The site on this MaoC-like domain-containing protein from Chloroflexota poses a mixed chemical problem. An exposed strand edge offers backbone hydrogen bonds, the helices beside it present nonpolar side chains, and charged and polar groups lie around the border. A binder has to cover the greasy surface without leaving buried polar groups unpaired. All structures and binding outcomes described here are computed, and none has been measured.

The target sequence is MPAVIKNIRQDNINLYAKASGDFNPIHIDADYARKTPLGGTVAHGMLILACVSQMMTSAFGRDWLSGGKLNVRFRAPARPGDVITVSGSIRHIEKGDGHQMVDCDVLCSNQNDEPVITGDAKVKVGDNENRS

The starting design, a 63-residue minibinder, is RKVRAPFPDGLTLEELEKAMEKLSEEAKEMAREINGKPPGKSYSFSLAIDENGLPVAEIEKLN

Here is the predicted structure of the unmutated complex.
């Protein structure tokens, strides 16, 4: 599966805050965030999760958004200036009547190879889309 | 507990903003929890396209 690479920028985080309605100062107020254990602003967890989903959508198209299942654990925050890389591999394919269940491992890591999100993704793919 | 919320893949930020305005307070609270949670929290997302073509997820906290 092709990897997805994103540069995390404060201006993108600020736009996401407006769109999501989540203005928690840990995301948007550098002076406030610096004084917390986080030590600076961090990206919204859902913003980073969307990057993981983007890799799955690129690989499986509408099958992913219309019925995919994603199980994730958040390992570390993403910060302005980070370069995150989303990667994945197929772990197992279970064949059924007229479809296949594809089970993938997924990983989101930063520029220091530190995990940000780990998890698995499952997608149902119809056999009728494969023409011999 | 499970909530249903717009999923941020497949939407523009403008579309997300409009969808979030209609969201229940319980679903908004789950999204804010995910957005700011310390490491070690796990979630399940079951994706779907709703009757209006909007990408949505059923979200469940696992721990």
């Amino acid at each position: 599966m092709p990897a997805v690479i994103k540069n995390i920028r404060q201006d993108n985080i600020n736009l996401y805050a407006k769109a999501s309605g989540d203005f928690n100062p840990i995301h948007i107020d550098a002076d406030y965030a610096r004084k917390t254990p986080l030590g600076g602003t961090v990206a919204h967890g859902m913003l980073i999760l969307a990057c993981v989903s983007q890799m799955m959508t690129s690989a499986f198209g509408r099958d992913w958004l219309s019925g995919g299942k994603l199980n994730v654990r958040f390992r570390a925050p993403a910060r302005p200036g980070d370069v995150i890389t989303v990667s994945g591999s197929i772990r197992h394919i279970e064949k059924g009547d007229g479809h296949q269940m594809v089970d993938c491992d997924v990983l989101c890591s930063n520029q220091n190879d530190e995990p940000v999100i780990t998890g698995d993704a499952k997608v149902k793919v119809g056999d009728n889309e494969n023409r011999s | 507990r499970k909530v249903r919320a717009p999923f941020p893949d497949g939407l523009t930020l403008e579309e997300l903003e409009k969808a979030m305005e209609k969201l229940s307070e319980e679903a908004k609270e789950m999204a804010r929890e995910i957005n700011g949670k310390p490491p070690g929290k796990s979630y399940s997302f079951s994706l779907a396209i709703d009757e209006n073509g909007l990408p949505v997820a059923e979200i469940e906290k696992l721990n």

The binder's second strand pairs with the target strand around Leu70 to Phe74. Its first helix lies against target Ala19, while its second helix and an early loop flank target Met46. Each mutant is made from, and compared with, the best design so far, and its changes are dropped unless stated otherwise.

The first mutant changes Ala31 to Leu and Arg32 to Glu in the second helix, where the alanine only grazes target Met46 and the arginine lies against target Asp22. The pair is predicted to be strongly affinity-enhancing, and both changes are carried forward. Leu31 packs on Met46, as binder Phe7 now does, while Glu32 hardly reaches Asp22. Better burial of the methionine is a plausible cause, although neither change is tested alone.

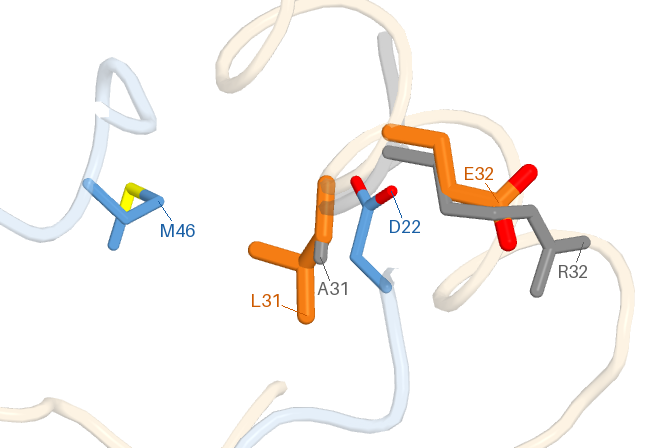
Ala31 to Leu and Arg32 to Glu beside target Met46 and Asp22, with old side chains gray, new ones orange and target residues blue. Here and below, any dashes link polar atoms that lie close in one sampled model; the text counts only contacts that most of the models share.

Next, Leu16, which rests on target Tyr16 and Ala19, becomes Val, and Glu32, at the fringe of target Asp22, becomes Lys. One would expect this mutant to bind far more weakly. Val16 reaches only Ala19, Lys32 gains no real contact, and the salt bridge from binder Glu17 to target Lys18 disappears. Valine's shorter reach and poor helix propensity may contribute.

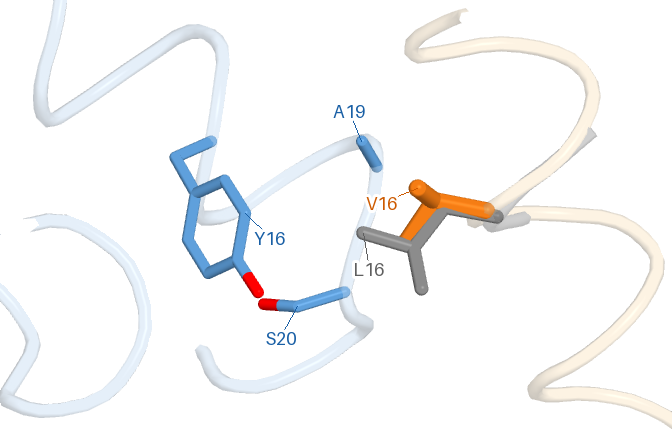
Leu16 to Val, with target Tyr16, Ala19 and Ser20.

Leu47, in the pairing strand, sits against target Trp64, Leu65 and Gly68. After Leu47 to Phe, the binder is predicted to hold the target more loosely. The ring reaches target Leu70 but leaves Leu65, which also loses contact with binder Phe7 and Asp9. The bulkier residue probably disturbs the packing around it.

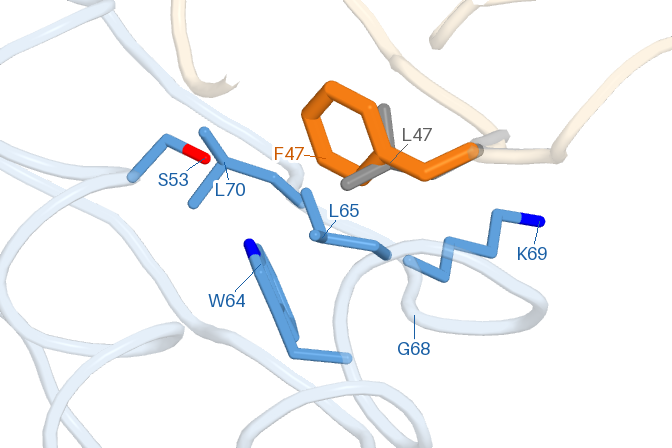
Leu47 to Phe among target Trp64, Leu65, Gly68 and Leu70.

In the first helix, Leu13 to Ile is combined with Leu16 to Lys. Both leucines touch target Ala19, and Leu16 also touches target Tyr16. The changes seem to hurt predicted binding badly. Ile13 shifts to target Leu15, Lys16 loses the tyrosine, and Glu17 loses its salt bridge. A charge may suit this nonpolar patch poorly, though the isoleucine could share the blame.

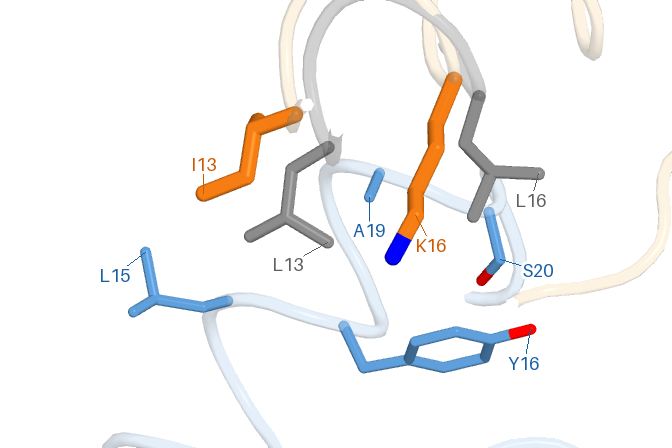
Leu13 to Ile and Leu16 to Lys, facing target Leu15, Tyr16 and Ala19.

Pro39, in the loop before the pairing strand, merely brushes target Phe74 and Arg75. Upon Pro39 to Phe, the complex is predicted to form more readily, and this mutant becomes the best design so far. Phe39 packs on target Ala76 and Pro77, binder Pro38 settles on Phe74, and binder Ser42 regains a hydrogen bond to target Arg73. The ring likely helps by covering nonpolar surface that proline cannot reach.

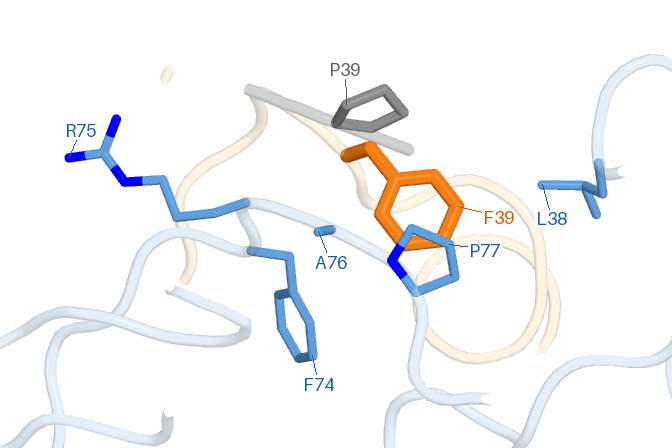
Pro39 to Phe near target Phe74, Arg75, Ala76 and Pro77.

Changing Leu16 to Tyr replaces the side chain lying on target Tyr16 and Ala19. The computed classification is affinity-neutral. The new tyrosine keeps both contacts, hydrogen-bonds to the target's tyrosine and reaches target Ser20. Small losses at binder Pro8 and Glu17 may offset these gains.

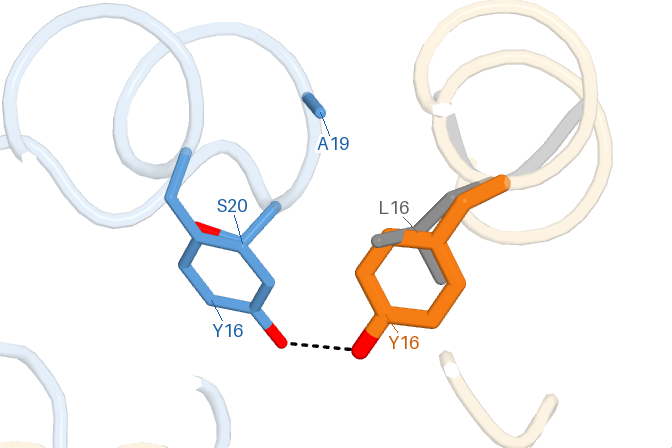
Leu16 to Tyr, with target Tyr16, Ala19 and Ser20.

One turn away, Leu13, which touches target Ala19, becomes Met. One would expect this mutant to bind about as tightly. Methionine keeps that contact and adds target Tyr16, but the extra reach apparently counts for little.

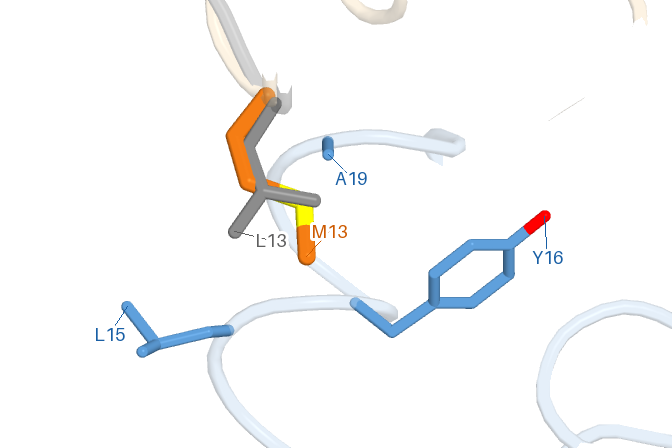
Leu13 to Met beside target Leu15, Tyr16 and Ala19.

Ile34 packs on target Gly45, Met46 and Phe74, and Pro55, in the third strand, on target Leu65. After Ile34 to Val and Pro55 to Asn, the modelled hold on the target is about the same. Val34 gives up Gly45, and Asn55 scarcely meets Leu65. Retaining Met46 and Phe74 may be enough.

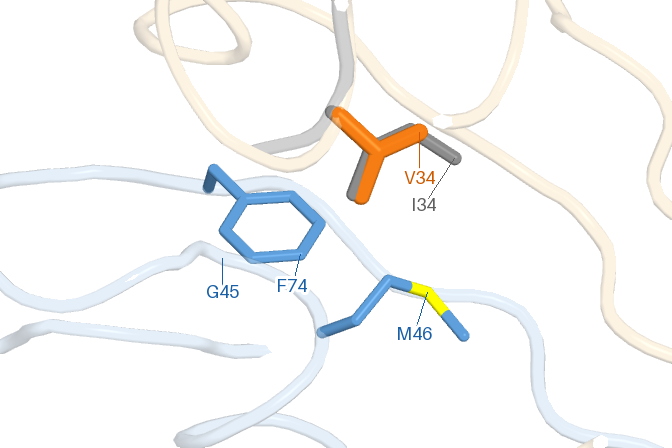
Ile34 to Val against target Gly45, Met46 and Phe74.

Another mutant changes Asn35 to Thr. This second-helix asparagine hydrogen-bonds to target Asp22 and the backbone of target Met46, and its own backbone bonds to target His27 and Gly45. The change seems to be very damaging to predicted binding. Threonine keeps the other bonds but loses the one to Met46, and binder Phe7, Pro8 and Glu17 each shed a contact. The longer amide probably satisfies a backbone group that threonine cannot reach.

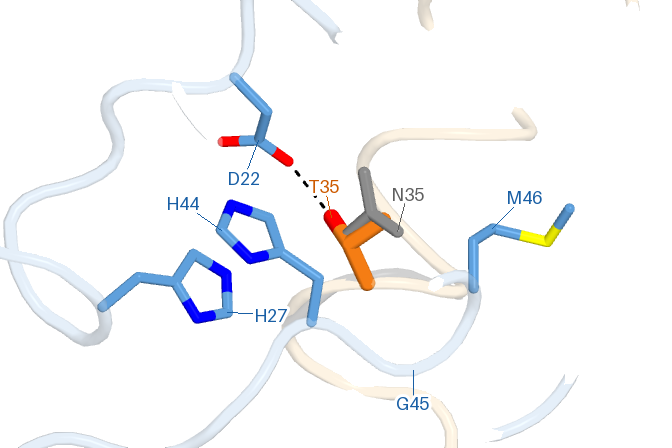
Asn35 to Thr amid target Asp22, His27, His44, Gly45 and Met46.

Ser42, in the pairing strand, touches and hydrogen-bonds to target Arg73. Upon Ser42 to Met, the complex is predicted to form about as readily. Methionine keeps the packing without the hydrogen bond, which suggests that this bond adds little.

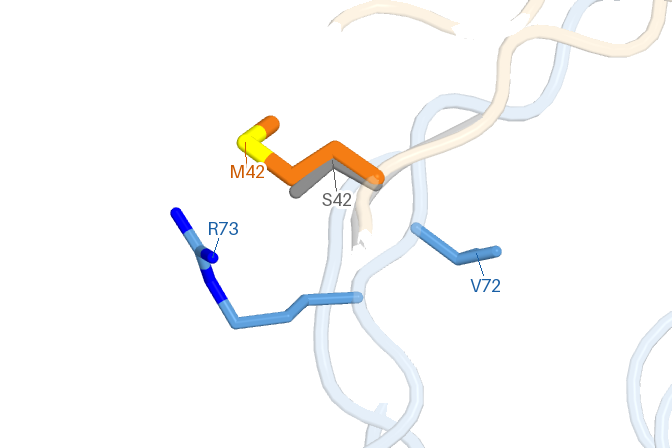
Ser42 to Met, with target Val72 and Arg73.

Glu32 to Asp, at the margin of target Asp22, is paired with Leu47 to Ala, which removes the leucine against target Trp64, Leu65 and Gly68. This mutant is predicted to be strongly affinity-reducing. Asp32 brings a like charge close to Asp22, and Ala47 keeps its backbone bonds but packs only on Leu65. Repulsion, an underfilled pocket or both could be responsible.

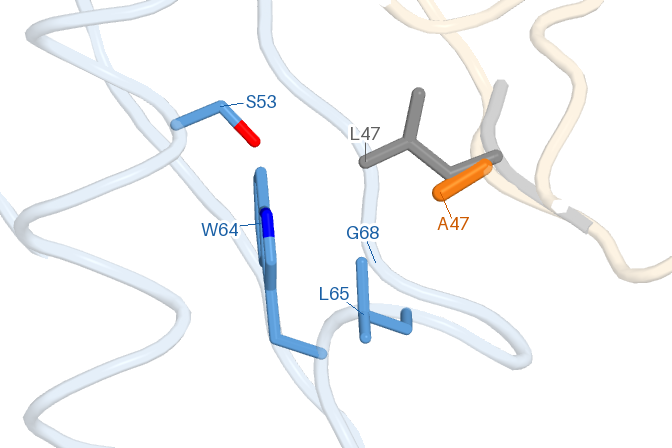
Leu47 to Ala near target Trp64, Leu65 and Gly68.

Phe45 projects from the pairing strand onto target Met46 and Leu49. One would expect the Phe45 to Tyr mutant to bind just as tightly. The contacts are unchanged, so the hydroxyl appears to be accommodated without finding a partner on the target.

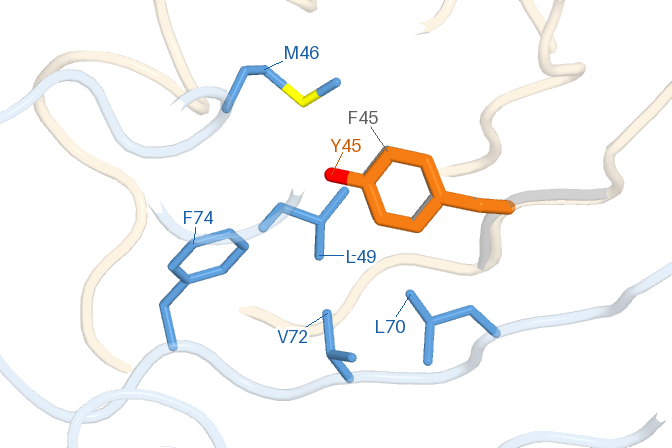
Phe45 to Tyr, with target Met46, Leu49 and Leu70.

After Leu13 to His, at the first helix's contact with target Ala19, the predicted grip is much the same. Histidine packs on target Leu15 and Ala19, while the Glu17 salt bridge is lost. Position 13 appears to accept quite different chemistries.

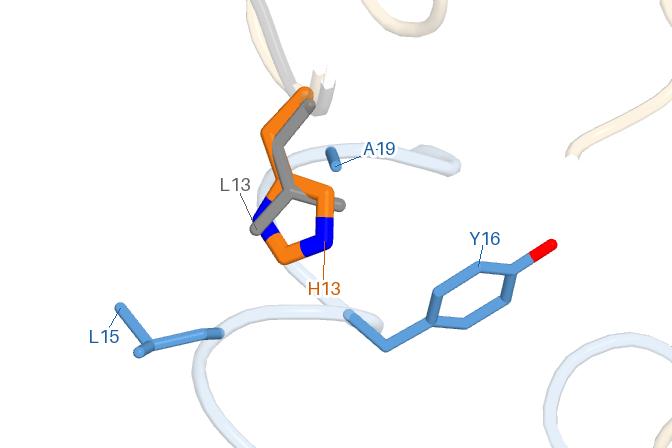
Leu13 to His beside target Leu15, Tyr16 and Ala19.

Phe7, in the early loop, lies on target Met46, Leu49, Ser53 and Leu65, the last shared with binder Leu47. Together, Phe7 to Tyr and Leu47 to Phe seem to hurt modelled binding severely. Tyr7 hydrogen-bonds to the backbone of Leu49 but no longer packs on it, and neither new ring touches Leu65. Since Phe47 is less harmful in its earlier solo appearance, the hydroxyl may add to the strain.

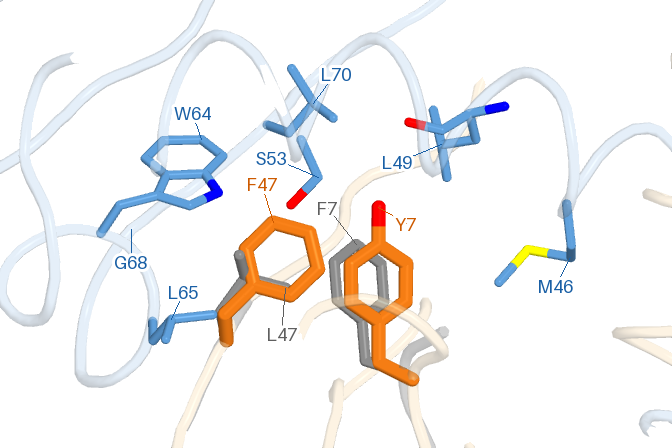
Phe7 to Tyr and Leu47 to Phe among target Met46, Leu49, Ser53, Trp64 and Leu65.

Glu17, in the first helix, forms the salt bridge to target Lys18 and touches target Ala19. Upon Glu17 to Ala, the complex is computed to form about as readily. Only the packing on Ala19 remains. The bridge thus seems dispensable, and its loss is unlikely to explain the earlier large declines.

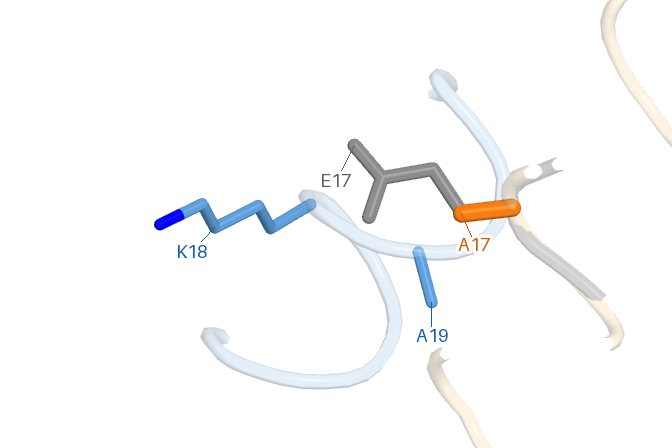
Glu17 to Ala, with target Lys18 and Ala19.

Gly36, in the second helix, makes only glancing contact with target Ile26 and His27. The Gly36 to Ser mutant is classed as neutral in predicted affinity. Serine packs on Ile26, a contact probably too small to matter.

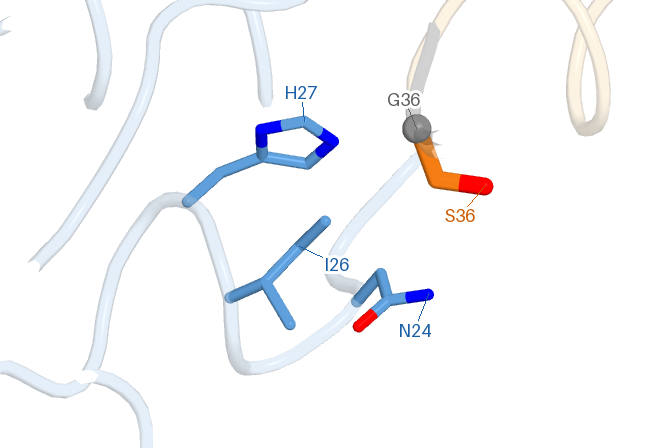
Gly36 to Ser near target Asn24, Ile26 and His27.

Glu17 to Ile and Asn35 to Val together replace the partners of target Lys18 and of target Asp22 and Met46. One would expect far weaker binding from this mutant. No reliable bound arrangement emerges, so new contacts cannot be described. Valine's inability to form side-chain hydrogen bonds is the likelier cause, given the threonine result, but isoleucine is not tested alone.

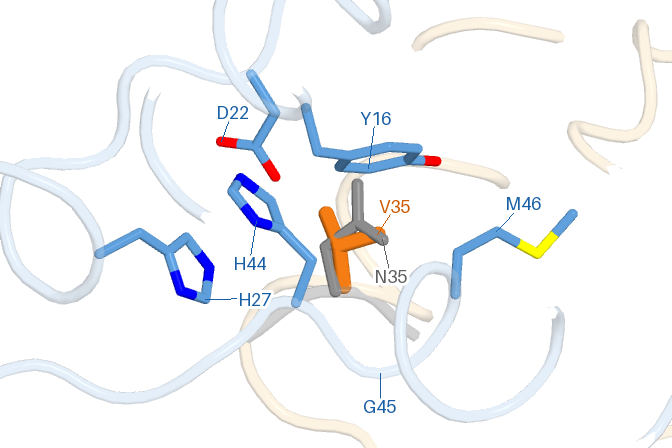
Asn35 to Val, with target Asp22, His27, His44, Gly45 and Met46.

Leu31 rests on target Met46, and Pro38 on target Phe74. After Leu31 to Phe and Pro38 to Val, the binder is predicted to hold on far more loosely. Phe31 still meets Met46, but binder Phe7 loses both Met46 and target Leu49, and Val38 largely withdraws from Phe74. Crowding at the methionine or a loosened loop could each account for this.

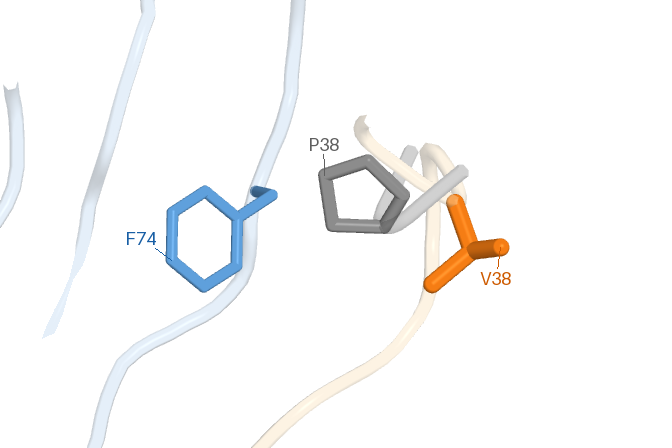
Pro38 to Val beside target Phe74.

The best design overall carries Ala31 to Leu, Arg32 to Glu and Pro39 to Phe. It is predicted to bind far better than the starting design, with a confidently modelled interface.

Its sequence is RKVRAPFPDGLTLEELEKAMEKLSEEAKEMLEEINGKPFGKSYSFSLAIDENGLPVAEIEKLN

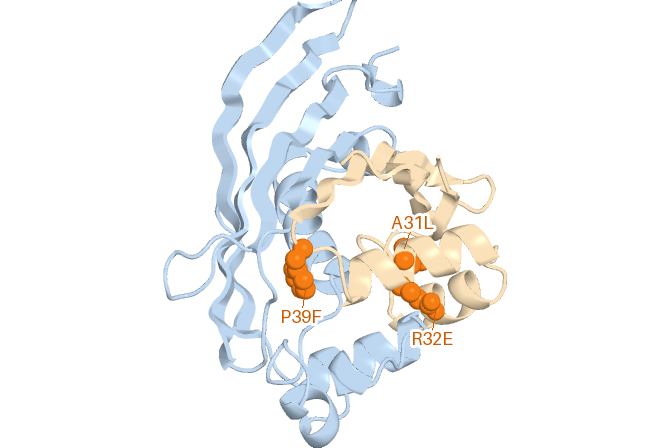
The final complex, with the target pale blue, the binder pale orange and the side chains that differ from the start as orange spheres.

For this target, the predictions favor a binder that pairs a strand with the exposed edge and surrounds target Met46 with fitted nonpolar side chains, here Phe7, Leu31, Ile34 and an aromatic residue at 45. They favor asparagine at binder position 35, bonded to target Asp22 and the Met46 backbone, leucine at 47 against target Trp64 and Leu65, and phenylalanine at 39 over target Ala76 and Pro77. Leucine or tyrosine suits position 16, while positions 13, 17, 36 and 42 tolerate the single changes tried. The predictions disfavor threonine at 35 and phenylalanine at 47. On the weaker evidence of paired changes, they also argue against valine at 35 or 38, alanine at 47, valine or lysine at 16, added bulk at 7 or 31, and a negative charge held close to target Asp22.